Target, the D-aminoacyl-tRNA deacylase from Vairimorpha: MKIIFQKVKYAICKNEQKIYSVIGCGIVIYLGISKHDTEETVDNLVNKLLKIKINDRWTKTISEANGDILLIFQETLSDTSLTAFYEKNNFLEISRLNEIFDLFFTKLKNNYKLGIIKKLPINGKYNINVCNQGPFTIIFEK

Starting design, a 72-residue minibinder: SRLSAEELMKVLKEFLKEMLEVRRKRFKDEKSKKEYEAYIKDLLKDLLEELKLDFDADKVFAEIIEEVEKEQ

Folding the sequences together gives this model.
Amino acid sequence: MKIIFQKVKYAICKNEQKIYSVIGCGIVIYLGISKHDTEETVDNLVNKLLKIKINDRWTKTISEANGDILLIFQETLSDTSLTAFYEKNNFLEISRLNEIFDLFFTKLKNNYKLGIIKKLPINGKYNINVCNQGPFTIIFEK
Amino acid sequence: SRLSAEELMKVLKEFLKEMLEVRRKRFKDEKSKKEYEAYIKDLLKDLLEELKLDFDADKVFAEIIEEVEKEQ
């Protein structure tokens, strides 16, 4: 599982027909999912990302700063075989992709209740307007 | 196929109201409340600019605050 953790002043996800989500100050999480990811993988990375210090003095987590979270599935960070499988309509691998993504979102919501937590549709096509803050970017891989 | 400026503004107001409502119960005093409201007003200005929406930020912000207080 791969995560790009991006500190933002705000993020807007939209297309020509709809605004999908808006968050204020907080983080955008770009999530890549592999075939071997498990509930333990999700727990480990959710716990790790919620402990990152994100303010200028490195003293506050996202929770302590009352930040928002936007969770985005990122196909190009994911296992290439999942992408090819998805195009070939293998329901078991597609269902597992959705299951792991929804599990990650649920674990975030269960462990962080102080700000807005949003997710985007896995299959959506949209533009994301972000104001990167810092900049501050971390990559996690498990 | 295309969102109007009024539709964008309506949706934007709902997101900002949600941000206020989630945090409202945690304000320790009037100073903390006013600081967060000032932050939301500044965020509104940034979002109006980003979305190229020609609305009066002060008027829209006042509407947001009134609607949040009314829904208690």

The site is mostly strand surface, including the target's Y10, I12, I19, V22 and K118, bordered by loops carrying E16, C25, N66 and K113 to I116. Helix 1 of the binder lies across the target's I19 to I23 and reaches the K113 loop, while helix 2 covers its K9, Y10, I12 and N129. All structures and binding outcomes here come from a model, and none has been measured. Each variant is built on and compared with the best design so far, called the reference, and changes always refer to binder residues.

R23→N, in helix 1, is predicted to bind more weakly than the starting design. Arginine makes a salt bridge with the target's D68 and a hydrogen bond to its N66 backbone. Asparagine, shorter and neutral, loses both and only grazes target L114 and G115. New packing by the binder's R26 and L43 appears not to compensate, so R23 stays.

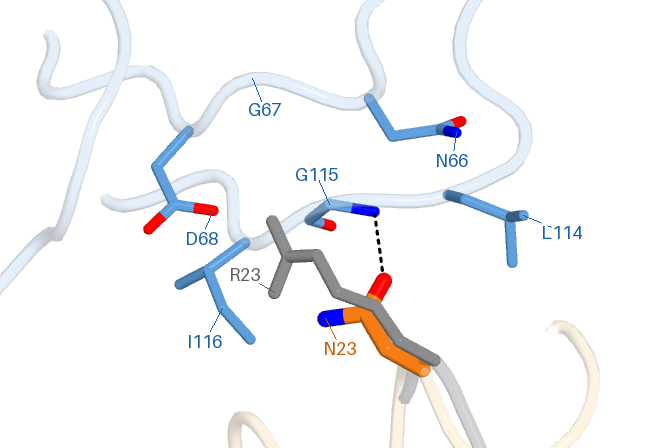
R23→N near target N66, D68, L114 and G115, with the old side chain in gray, the new one in orange and target residues in blue. Throughout, dashed lines are the polar contacts of just the one model drawn; some don't hold up in repeat predictions, and the text doesn't count them.

E18→M, also in helix 1, is computed to be strongly unfavorable and is dropped. The glutamate rests against target I116 and pairs with target K118. Methionine could plausibly supply the packing but not the charge, which suggests that the salt bridge matters. The model cannot place this variant reliably, so there are no new contacts to inspect.

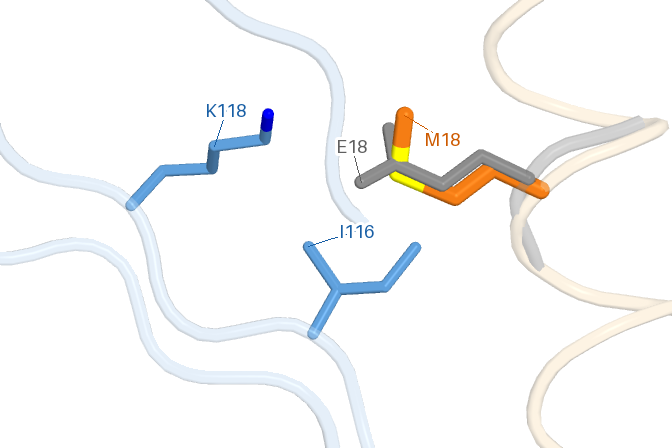
E18→M beside target I116 and K118.

F15→R/L51→Y is expected to reduce affinity sharply. In the reference, F15 of helix 1 lies on the target's S21, V22 and K118, and L51 of helix 2 on its I12 and K14. No dependable complex emerges for the pair. An arginine near a target lysine could be repelled, and tyrosine could crowd the leucine's spot, but the two effects cannot be separated. Neither change is kept.

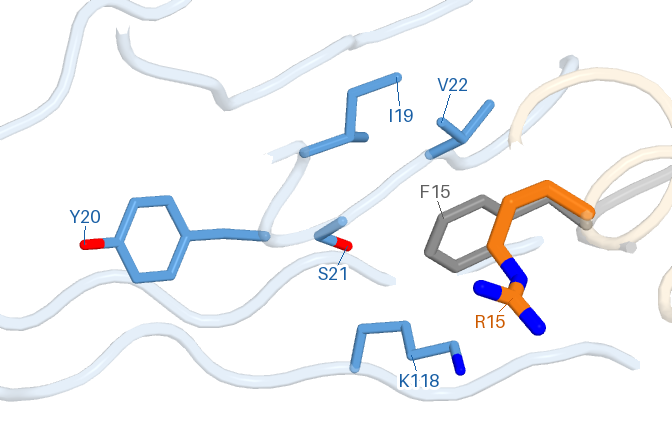
F15→R, with target I19 to V22 and K118.

With F15→I alone, predicted binding is weaker. Isoleucine still touches target V22 but gives up target S21 and K118. Both side chains are hydrophobic, so the likely problem is shape: the branched one spans less of the strand surface than the flat ring. The reference is still the starting design.

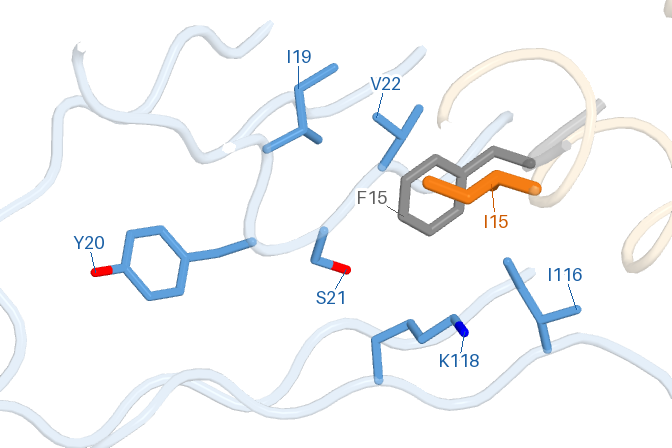
F15→I, with target S21, V22 and K118 among the residues shown.

E7→D/V22→H, both in helix 1, is expected to enhance affinity and becomes the reference. Position 7 has no persistent target contact with either acid. The binder's V22 packs against target G115 and I116, and histidine keeps that while adding hydrogen bonds to the backbone of target K113 and G115. The binder's L43 also gains target G24. Exposed loop backbone is a natural partner for a polar ring, making histidine the likelier contributor, although the changes are not tested apart.

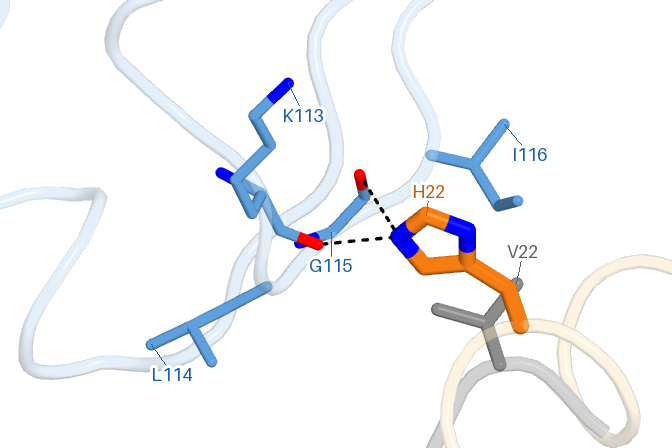
V22→H at the target loop from K113 to I116.

For E18→I, the prediction is much weaker binding, and E18 is retained. As with methionine, the model finds no trustworthy arrangement of the complex. Two differently shaped hydrophobic residues have now fared badly here, which supports the inference that covering target I116 cannot replace pairing with target K118.

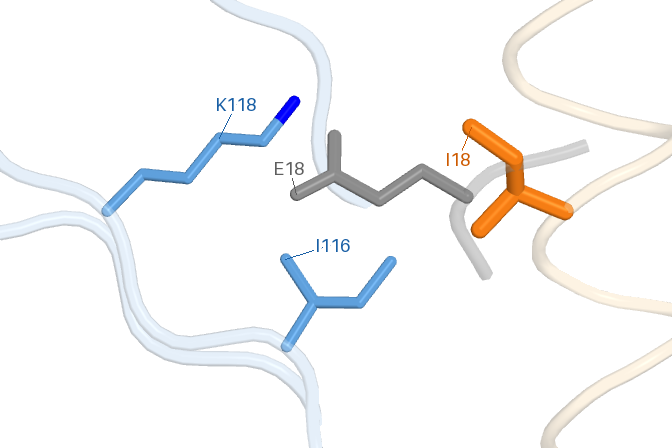
E18→I beside target I116 and K118.

V11→A, in helix 1, is computed to be favorable and joins the reference. Alanine touches target I19 just as valine does, and the binder's F15 picks up target Y20. The smaller side chain may let the helix settle better on the strand, and alanine also suits a helix better than β-branched valine. The contacts do not establish either explanation.

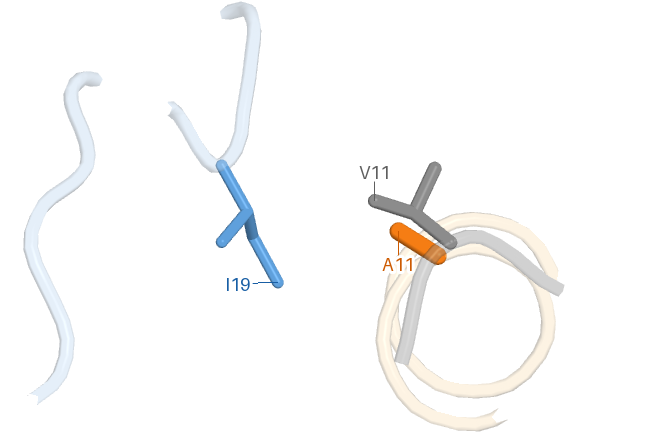
V11→A next to target I19.

R23→I/E50→Q is predicted to bind far more weakly and is discarded. R23 normally engages target N66 and D68, while E50 in helix 2 hydrogen-bonds to target Y10 and N129 and packs on both and on I12. The variant's placement is too uncertain to read. Losing the arginine has already proved costly in the model, so this result does not tell us whether glutamine alone would be tolerated.

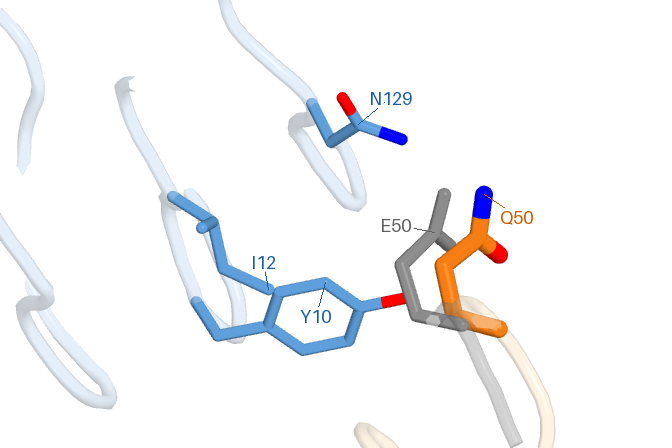
E50→Q, with target Y10, I12 and N129.

A large drop in affinity is expected for F15→W/E50→D, so the reference stands. Tryptophan packs on target V22 and bonds to its backbone, but loses the phenylalanine's contacts with target I19, Y20, S21 and K118. Aspartate keeps only the hydrogen bond to target Y10, apparently too short to reach I12 and N129. The binder's M19 also leaves target V22 and I23, and H22 loses its bond to target K113. That suggests a shifted interface, for which either change could be responsible.

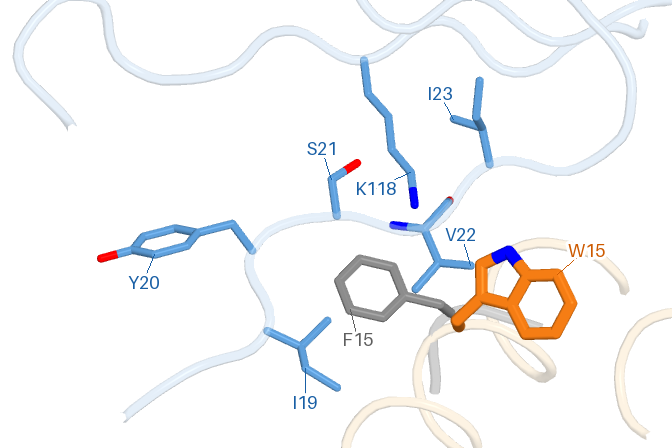
F15→W against target I19 to I23 and K118.

R26→Y, in helix 1, leaves predicted affinity about the same and is not adopted. Arginine packs on target K113 and L114, tyrosine on L114 alone. The binder's E18 also loses its packing on target I116, and H22 its contacts with target G115. The neutral outcome suggests some slack at this edge of the interface.

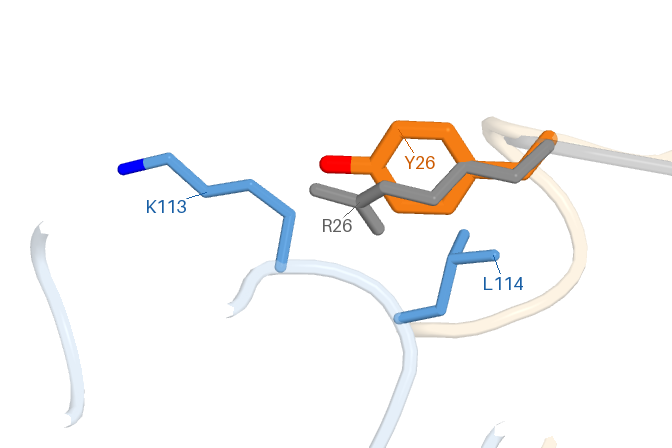
R26→Y near target K113 and L114.

H22→F is also computed to be roughly neutral, and histidine stays. In the current reference, histidine hydrogen-bonds to the backbone of target K113, L114 and G115. Phenylalanine cannot, but it packs along the loop from K113 to I116. Those hydrogen bonds therefore seem replaceable, and what the loop rewards may be a ring large enough to cover it.

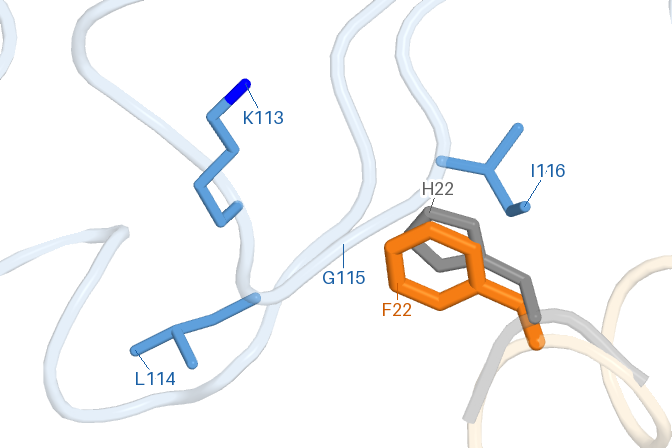
H22→F along target K113 to I116.

E18→D/L47→T is computed to be highly unfavorable and is set aside. Aspartate keeps the negative charge but holds no lasting target contact, so reach probably matters at position 18 too. L47, in helix 2, packs on the target's Y10, I12 and V22, whereas the smaller, more polar threonine keeps only I12. The binder's A11 and M19 lose their packing as well. Both helices are affected, and the cost cannot be assigned to one change.

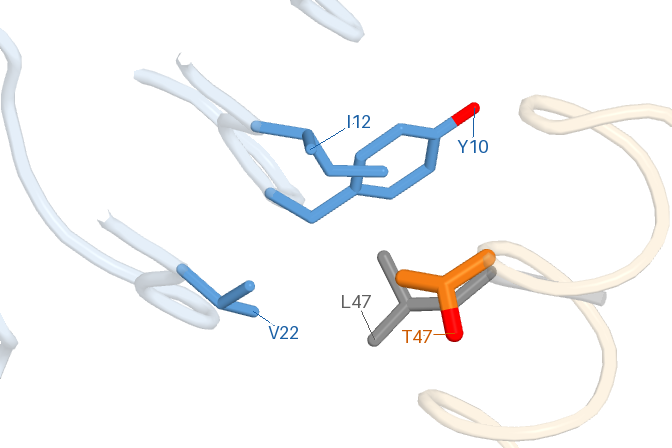
L47→T, with target Y10, I12 and V22.

The L8→M variant is predicted to bind more tightly and takes over as the reference. This helix 1 position packs on target I19 before and after, so the contacts do not explain the gain. A flexible, unbranched methionine may simply fit the isoleucine better.

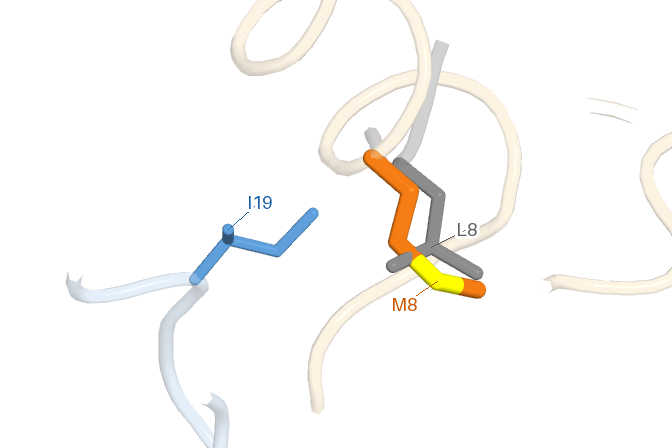
L8→M next to target I19.

Little change in affinity is expected from L3→M/F15→N, and it is not carried forward. In the binder's N-terminal loop, methionine keeps the leucine's backbone hydrogen bond with target E16 and its packing on Q17 and K18, and adds packing on E16 and I19. Asparagine gives up much of the phenylalanine's coverage, but still touches target V22 and hydrogen-bonds to its backbone and to K118. The binder's R2, M19 and R23 gain contacts too. Position 15 thus need not be aromatic in this setting, though gains from M3 could be masking a cost.

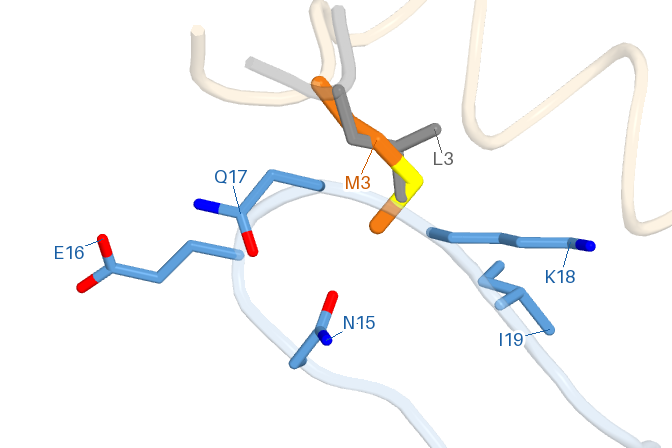
L3→M beside target N15 to I19.

Y39→F, in helix 2, is expected to reduce affinity, so tyrosine stays. The ring still packs on target C25, but without the hydroxyl the hydrogen bond to that residue's backbone disappears. This suggests that a ring in this spot benefits from offering the nearby backbone a polar partner.

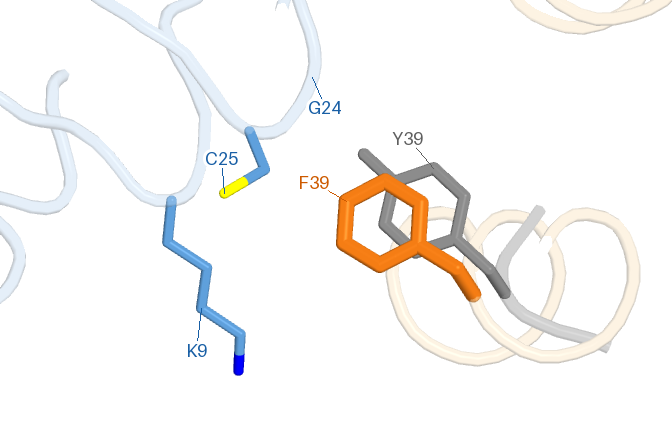
Y39→F, with target K9, G24 and C25.

L3→M/Y39→K is predicted to bind about as well as the reference, which is unchanged. Methionine again preserves the leucine's contacts and adds target I19, while the binder's R2 and L12 gain packing on target E16 and I19, respectively. Lysine makes no sustained target contact, so the hydrogen bond to target C25 is not indispensable. The added packing may offset its loss, or a solvent-facing lysine may cost less than a nonpolar ring next to backbone. The pair cannot distinguish these possibilities.

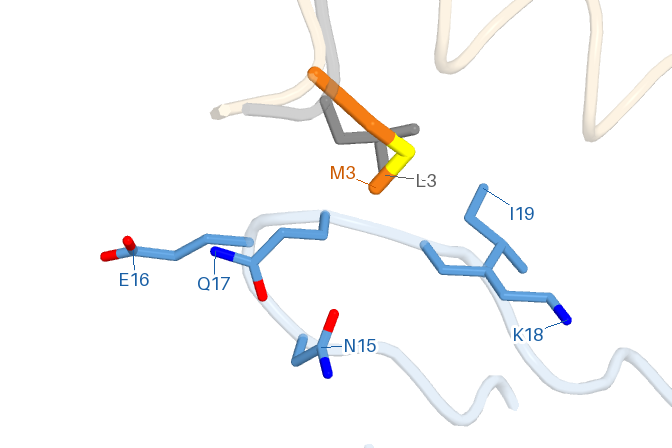
L3→M, with target E16, Q17, K18 and I19 among the residues shown.

The best design overall carries E7→D/L8→M/V11→A/V22→H. It is predicted to bind much more tightly than the start, with a confidently modelled interface.

Final sequence: SRLSAEDMMKALKEFLKEMLEHRRKRFKDEKSKKEYEAYIKDLLKDLLEELKLDFDADKVFAEIIEEVEKEQ

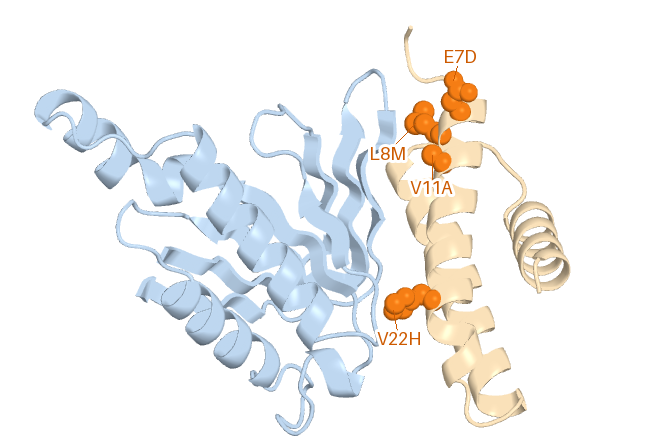
The whole final complex, with the target in pale blue, the binder in pale orange and the side chains that differ from the start as orange spheres.

For this target, the predictions favor charged side chains long enough to reach their partners: binder E18 for target K118, and R23 for target D68 and N66. Avoid hydrophobic residues at 18 and a short neutral one at 23. Opposite target I19, they favor methionine at binder position 8 and a small alanine at 11. At binder position 22, a ring suits the K113 to I116 loop, with histidine and phenylalanine about equal. Phenylalanine is the best-supported choice at 15, where isoleucine does worse and asparagine holds up only as tested, alongside M3.

On helix 2, the predictions favor keeping L47 and L51 on the hydrophobic patch around target I12, and E50 reaching target Y10 and N129, although each is changed only in a pair. The binder's M19, L43 and D46 also sit in the interface but are untested. At 39, prefer tyrosine to phenylalanine for its bond to the target's C25 backbone. Binder positions 3 and 26 appear to allow some freedom, whereas designs that shorten several central side chains at once risk losing contacts across both helices.